The starting design is an antibody Fv, a heavy and a light variable domain, set against the N-terminal domain of a TrmB transcription regulator from candidate-phyla bacteria.

Target: MDLSTSVDFWSELDADVLRCLVERHGEMTPAEIGRDLGISEGAVCSILGMLVEAGRVRICSVEGIV

Starting design: VH: EVQLQQSGPELEKPGASVKISCKASGYTFTDYLMNWVKQSNGKSLEWIGNIDPRDDRTSYNQKFKGRATLTVDKSSSTAYMQLKSLTSEDSAVYYCARLDIYYGILDYWGQGTTLTVSS VL: DIQMTQSPASLSASVGETVTITCRASKNIIKFLAWYQQKQGKSPQLLVYNTNNLFEGVPSRFSGSGSGTQFSLKINSLQPEDFGSYYCQHTLYYRTTFGGGTKLEIK

Predicted starting complex, target first:
């Protein structure tokens, strides 16, 4: 059993994503965040959804893909 | 069509170095990370490391840190893996595989390069 | 790093049978898991991504499931071309790890 799984794994990732946005750029794409942090863009999107719900991140623009 | 063409088989002696190439075509080289994977005895897959062609940033499996060096040549869309201080434990098939940055998947693989290290 | 533990290491089955391969992650990876198939003498090929999405051209007899730390690949009604090795891999970080593999052999 890996004791690291009992730690709030997502709070570390959430903090990293938020820090990336605050320190480097006010606005970044999920791809840019992922490439900077070494996290798949899909995972970054999941994290951003939670941060938006928590009021810590604002979505500035979106694009529909048909 | 996406293709990753690796250099041919290598035969080396213990203590030597080897450099394997992976020529990419059919896509924008800088849009994907290049990964290297070791397969021993046709069984386990072991991630060696990756390189981001945009800025040459690398990450390595600790087992290979200090012995493996990943580089790219953007002008020829070619990735390289150098492995030094070879032992018989390095005898394996080595793959390059590109990483899709959205899904984190290795969607295209090279054909593999067989390395044999024997005295 | 996230360790991936795959079982069984080998499995014998007949054409027409249904088999299930399992994969456990040492940390919560949500749904960020892929499965690869490797036929004898060939490179690995992607089968499933994000736990349960079939890659293009993969037959519907393959299905993935799971979440968090426990994942499965199910192959219904085995065909001769399904025999080979199967590997799981987390897709959360670019620096990644593979499961130890499962060799699926014809009985």
């Amino acid at each position: 059993m890996d004791l690291s799984t009992s730690v709030d794994f997502w709070s570390e990732l959430d903090a990293d994503v938020l820090r990336c946005l605050v320190e480097r750029h006010g606005e970044m794409t999920p791809a840019e965040i992922g490439r900077d942090l070494g996290i798949s863009e899909g995972a970054v999107c999941s994290i951003l959804g939670m941060l938006v719900e928590a009021g810590r991140v604002r979505i500035c623009s979106v694009e529909g893909i048909v | 069509e996406v293709q990753l063409q690796q250099s041919g088989p290598e035969l080396e002696k213990p203590g030597a170095s080897v450099k394997i190439s992976c020529k990419a075509s059919g896509y924008t080289f800088t849009d994907y990370l290049m990964n290297w994977v070791k397969q021993s005895n046709g069984k386990s897959l072991e991630w060696i490391g990756n390189i981001d062609p945009r800025d040459d940033r690398t990450s390595y499996n600790q087992k290979f840190k200090g012995r493996a060096t990943l580089t790219v040549d953007k002008s020829s869309s070619t990735a390289y893996m150098q492995l030094k201080s070879l032992t018989s434990e390095d005898s394996a098939v080595y793959y390059c595989a590109r990483l899709d940055i959205y899904y984190g998947i290795l969607d295209y693989w090279g054909q593999g390069t067989t390395l044999t290290v024997s005295s | 790093d996230i360790q991936m533990t795959q079982s069984p290491a080998s499995l014998s089955a007949s054409v027409g049978e249904t088999v299930t391969i399992t994969c456990r992650a040492s940390k919560n990876i949500i749904k960020f898991l892929a499965w690869y198939q490797q036929k004898q003498g060939k490179s690995p090929q992607l089968l499933v991504y994000n736990t349960n999405n079939l890659f293009e051209g993969v037959p519907s007899r393959f299905s993935g499931s799971g979440s968090g730390t426990q994942f499965s690949l199910k192959i219904n009604s085995l065909q001769p071309e399904d025999f080979g090795s199967y590997y799981c891999q987390h897709t959360l970080y670019y620096r990644t790890t593979f499961g130890g593999g499962t060799k699926l052999e014809i009985k």

Numbering runs sequentially along each chain, not by an antibody scheme. Binder residues are marked heavy or light, and the others belong to the target. Every structure and outcome here is computed by a predictive model rather than measured.

The heavy chain surrounds the target's helical Arg35, with a salt bridge from heavy Asp52 and hydrogen bonds from heavy Thr30 and Arg57. Heavy Ile101 and Tyr102 pair their backbones with Glu41, and the latter also with Gly42. Light residues 91 to 94 follow the target loop of Gly38, Ile39 and Ser40, and the light chain also covers Phe9, Trp10 and Leu13 on a nearby helix. Each mutant is compared with the baseline, the best design so far.

What does light Lys27→Leu do in CDR-L1?

Prediction: The mutation is predicted to be neutral, and the baseline stands. The lysine lies against Phe9, whereas the leucine finds no lasting partner, despite being more hydrophobic. Light Phe32 picks up a contact with Ser46, which may offset the loss.

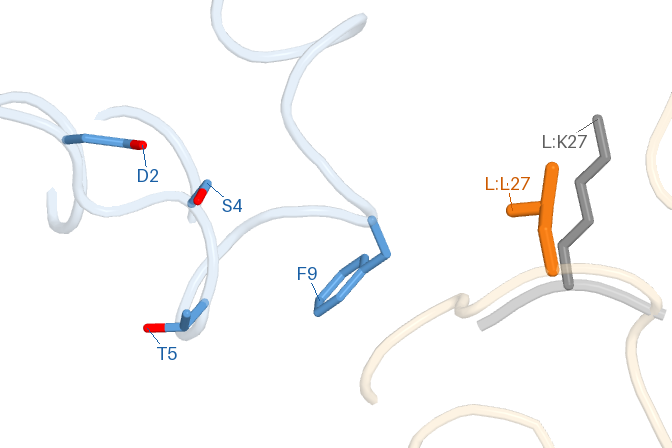
Light Lys27→Leu near target Phe9, with the old side chain gray, the new one orange and target residues blue. Only one of the repeated predictions is pictured each time, with dashes for its possible hydrogen bonds; a bond that most other predictions lack is treated as absent in the text.

How about another ring in CDR-L3, light Tyr93→His?

Prediction: Computed binding holds about level, so tyrosine stays. Tyrosine spans Phe9, Leu13 and Ile39, while the smaller, more polar histidine keeps only Ile39. Light Tyr94 also lets go of Gly34 and Ser40. These contacts apparently matter less than their extent suggests.

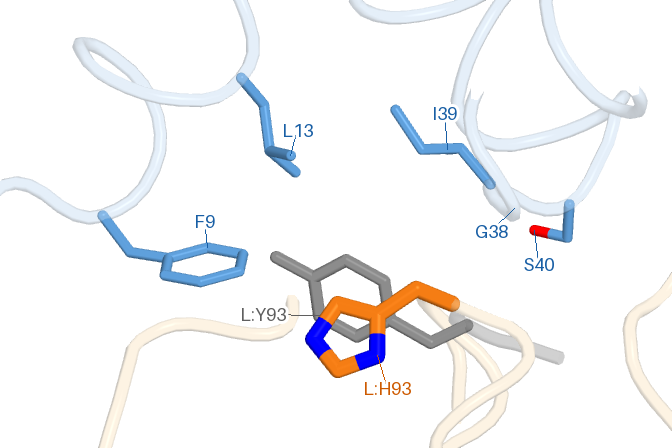
Light Tyr93→His with target Phe9, Leu13 and Ile39.

What follows from heavy Tyr32→Leu in CDR-H1?

Prediction: It is expected neither to help nor to hurt, and is not kept. Both side chains only graze Arg35. Heavy Asp31 gains a backbone hydrogen bond to that arginine, while the light chain loses contacts with Phe9, Gly34 and Ser40, perhaps an even trade.

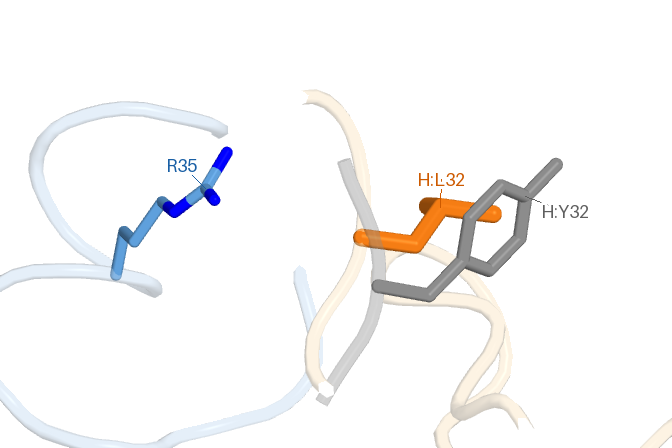
Heavy Tyr32→Leu beside target Arg35.

What if CDR-H3 gains a side chain through heavy Gly104→Asn?

Prediction: Predicted binding is weaker, and glycine stays. Glycine hardly reaches Ser40, but asparagine presses against it, and the backbones of light Thr91 and Leu92 each lose a hydrogen bond to that serine. Contact with Phe9 also passes from light Lys27 to light Ile30. The added side chain probably crowds a site the light chain already serves.

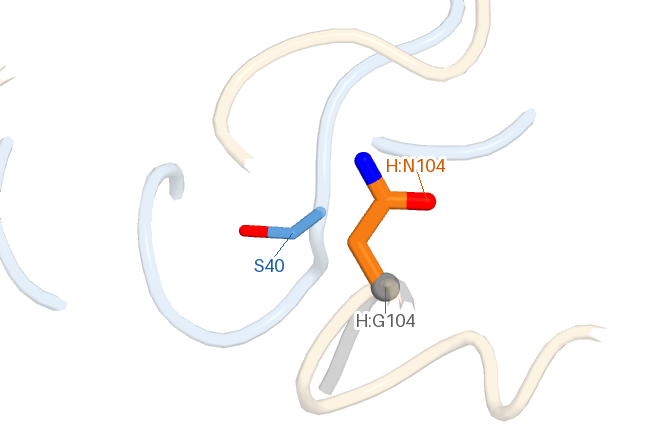
Heavy Gly104→Asn beside target Ser40.

And with an acid there, heavy Gly104→Asp?

Prediction: This is predicted to be strongly deleterious and is discarded. The model cannot place the complex with confidence, so there are no contacts to interpret. Aspartate plausibly brings the same crowding as asparagine, plus a charge that is costly to bury.

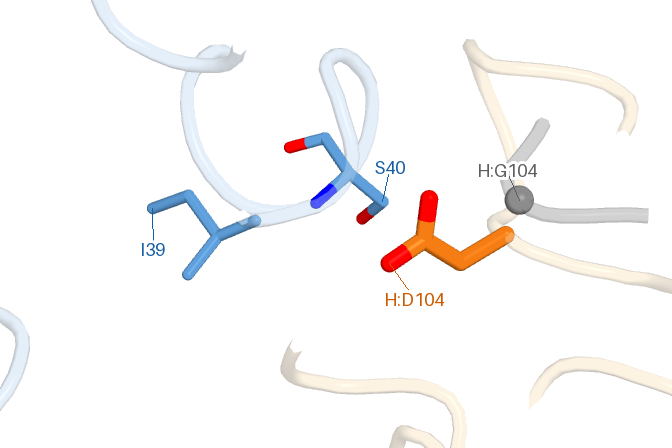
Heavy Gly104→Asp with target Ile39 and Ser40.

How does light Tyr93→Thr compare?

Prediction: By the score it is about equal to the baseline, which remains. The short threonine gives up tyrosine's packing with Phe9, Leu13 and Ile39 and merely brushes the target loop. Light Tyr94 also loses touch with Arg35. Evidently position 93 does not require a ring.

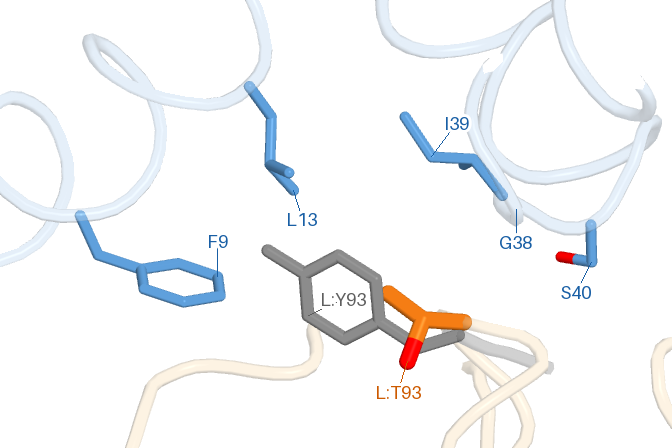
Light Tyr93→Thr with target Phe9, Leu13 and the Gly38 to Ser40 loop.

What about light Tyr93→Met?

Prediction: Computed binding goes up, and this mutant becomes the baseline. Of tyrosine's three partners, methionine keeps only Phe9. Light Ile2, in the framework, now joins it there, and heavy Arg57 settles against Asp36, although light Tyr94 releases Gly34 and Ser40. A flexible, nonpolar chain may fit around Phe9 better than tyrosine while reaching it as histidine and threonine do not.

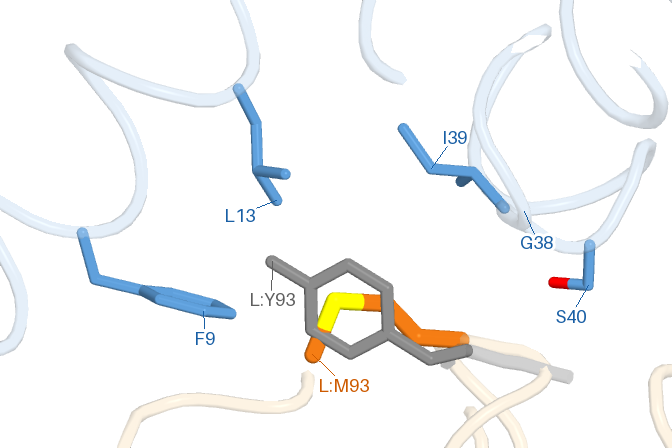
Light Tyr93→Met with target Phe9, Leu13 and Ile39.

Does a longer acid in CDR-H1, heavy Asp31→Glu, change anything?

Prediction: Predicted binding is much the same, so aspartate stays. Opposite charges might be expected to pair, but both acids remain at the fringe of Arg35. Heavy Arg57 loses its packing and hydrogen bond with Asp36 at no evident cost.

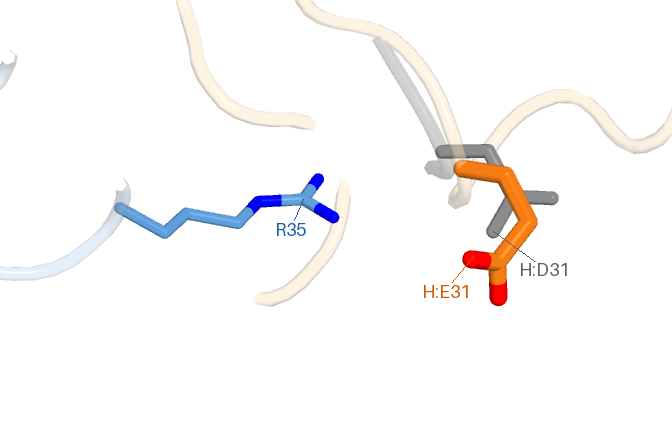
Heavy Asp31→Glu near target Arg35.

What happens with light Tyr94→Gly in CDR-L3?

Prediction: The mutant is far inferior by the score and is dropped. Glycine preserves the backbone hydrogen bond to Gly38, but tyrosine's packing against Arg35, Gly38 and Ile39 disappears. Heavy Ile101 now meets Arg35, and heavy Arg57 stops packing against Asp36. The ring probably supplies essential surface, and glycine may also loosen the binder's loop.

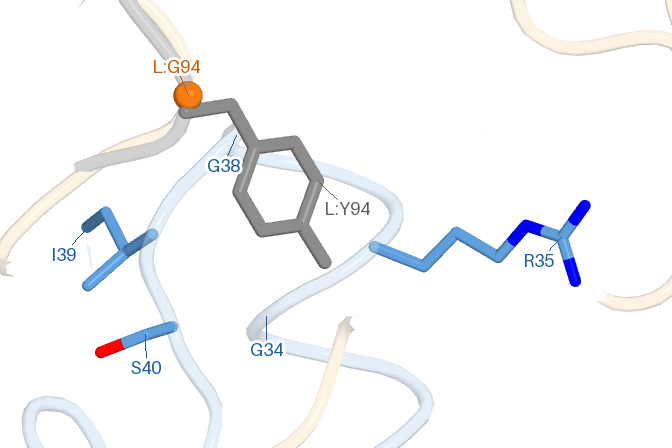
Light Tyr94→Gly with target Arg35, Gly38 and Ile39.

And a larger ring, light Tyr94→Trp?

Prediction: This is expected to hurt, so tyrosine remains. Tryptophan keeps the Gly38 hydrogen bond and all of tyrosine's packing partners, and adds Gly34 and Ser40. The contacts alone do not explain the decline. Taken with glycine, it suggests that the site favors tyrosine's particular size and shape.

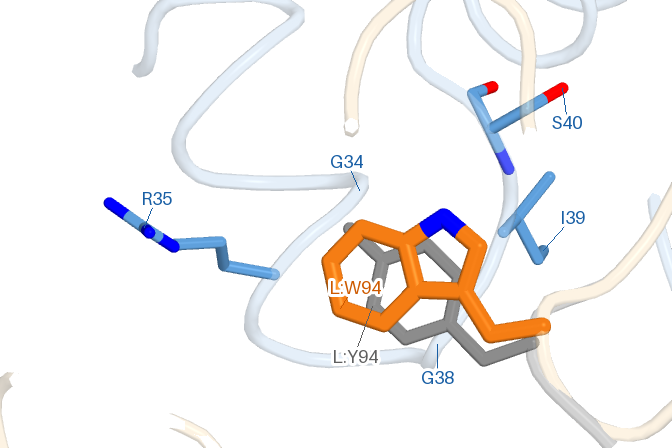
Light Tyr94→Trp with target Gly34, Arg35 and the Gly38 to Ser40 loop.

What comes of light Ile30→Val in CDR-L1?

Prediction: The change is predicted to be neutral and is not adopted. Valine rests on Trp10 as isoleucine does, so the extra carbon seems dispensable. Elsewhere, heavy Arg57 loses a hydrogen bond to the Asp36 backbone.

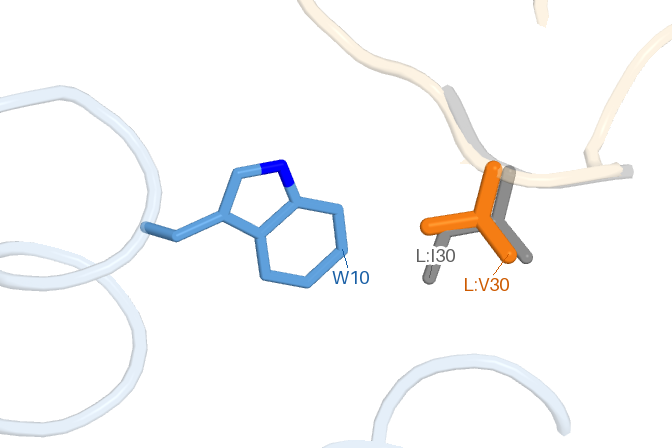
Light Ile30→Val beside target Trp10.

How does heavy Thr30→Val fare in CDR-H1?

Prediction: Computed binding hardly moves, and threonine stays. This position hydrogen-bonds to Arg35 through its backbone, which valine can do equally well, so the hydroxyl appears unnecessary. The bond from heavy Arg57 to Asp36 again lapses.

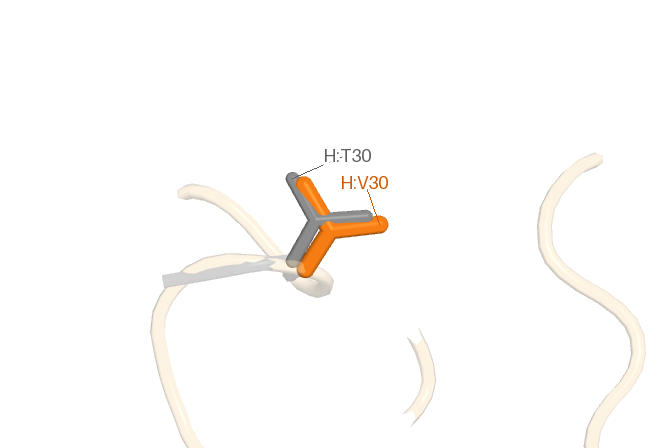
Heavy Thr30→Val, with no target residue near enough to be drawn.

What does moving a branch do in CDR-H3, as in heavy Ile101→Leu?

Prediction: The mutation is predicted to be beneficial and joins light Met93 in the baseline. Leucine keeps the backbone pairing with Glu41 and adds packing against Arg35, perhaps because it branches farther from the backbone. Light Tyr94 leaves Arg35, regains Gly34 and Ser40, and hydrogen-bonds to the Ile39 backbone. The gain may come from both residues finding a better fit.

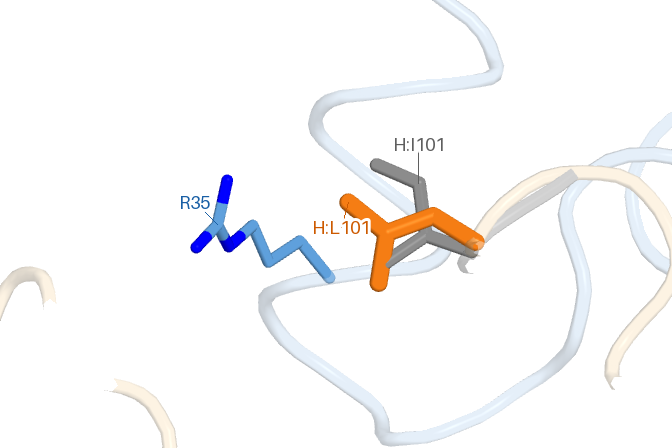
Heavy Ile101→Leu beside target Arg35.

What about a polar side chain in CDR-L1, light Ile30→Asn?

Prediction: Predicted binding is stronger, and the mutation is carried into the baseline. Asparagine lies against Trp10 as isoleucine does. Light Asn28 now packs there too and light Leu92 reaches Leu13, while heavy Arg57 slips off Asp36. Since shortening to valine makes no difference, the flat, polar amide may be what lets the light chain settle more fully onto this helix.

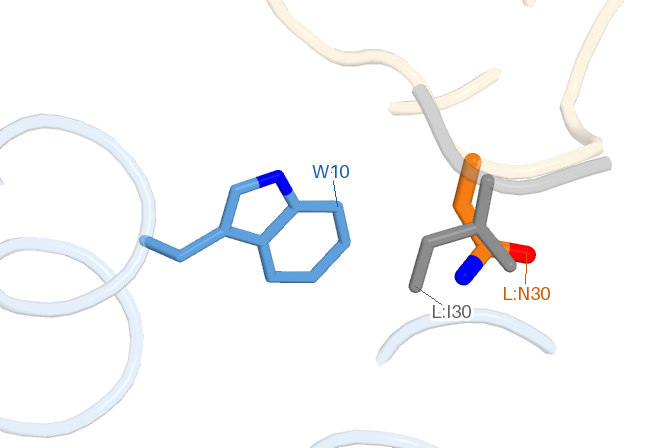
Light Ile30→Asn beside target Trp10.

What does heavy Asp31→Glu do on this baseline?

Prediction: It is again expected neither to help nor to hurt, and aspartate is retained. Either acid only skims Arg35, and no other contact changes. The extra reach seems to offer nothing in either setting.

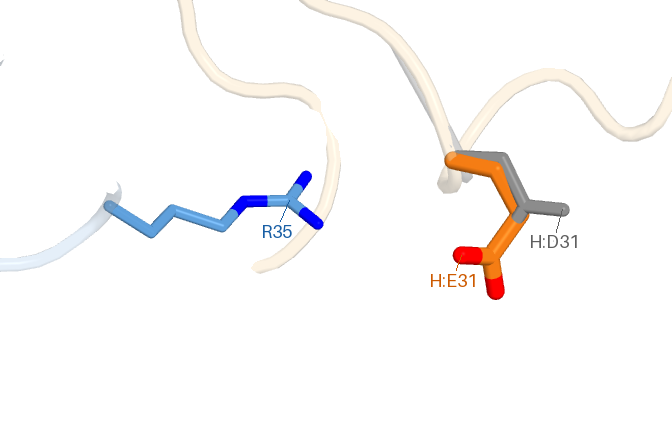
Heavy Asp31→Glu near target Arg35 in the updated baseline.

The best design overall carries light Tyr93→Met, heavy Ile101→Leu and light Ile30→Asn. It is far superior to the start by the score, and its interface is modelled with confidence.

Final design: VH: EVQLQQSGPELEKPGASVKISCKASGYTFTDYLMNWVKQSNGKSLEWIGNIDPRDDRTSYNQKFKGRATLTVDKSSSTAYMQLKSLTSEDSAVYYCARLDLYYGILDYWGQGTTLTVSS VL: DIQMTQSPASLSASVGETVTITCRASKNINKFLAWYQQKQGKSPQLLVYNTNNLFEGVPSRFSGSGSGTQFSLKINSLQPEDFGSYYCQHTLMYRTTFGGGTKLEIK

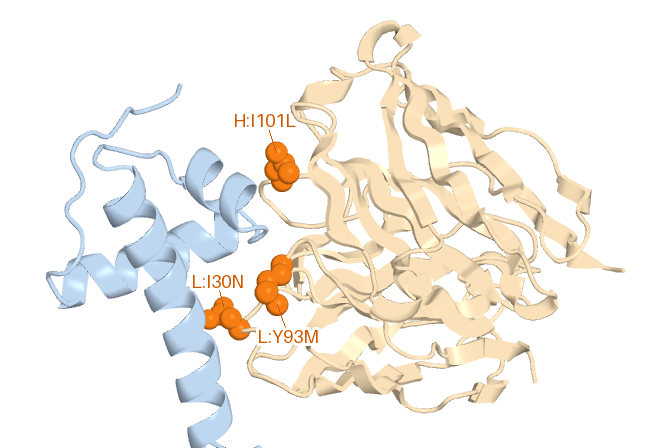
The final complex, with the target pale blue, the binder pale orange and side chains that differ from the start as orange spheres.

What, then, does this target want? The predictions favor a binder that meets the stretch from Gly38 to Gly42 with backbone hydrogen bonds, supplied by light Thr91, Leu92 and Tyr94 and heavy Leu101 and Tyr102. Light 94 does best as tyrosine, with both glycine and tryptophan to be avoided. Heavy 104 does best as glycine, leaving room at Ser40, so avoid asparagine and especially aspartate there.

At Arg35, the predictions favor leucine at heavy 101, alongside the salt bridge from heavy Asp52, which persists but is never itself tested. On the Phe9 and Trp10 helix, they favor flexible methionine at light 93 and polar asparagine at light 30, with light Leu92 covering Phe9, Trp10 and Leu13. The substitutions tried at light 27 and heavy 30, 31 and 32 make little difference. Added bulk or hydrophobicity alone is a poor guide, and the favored side chains appear to be those that let their neighbors fit the target too.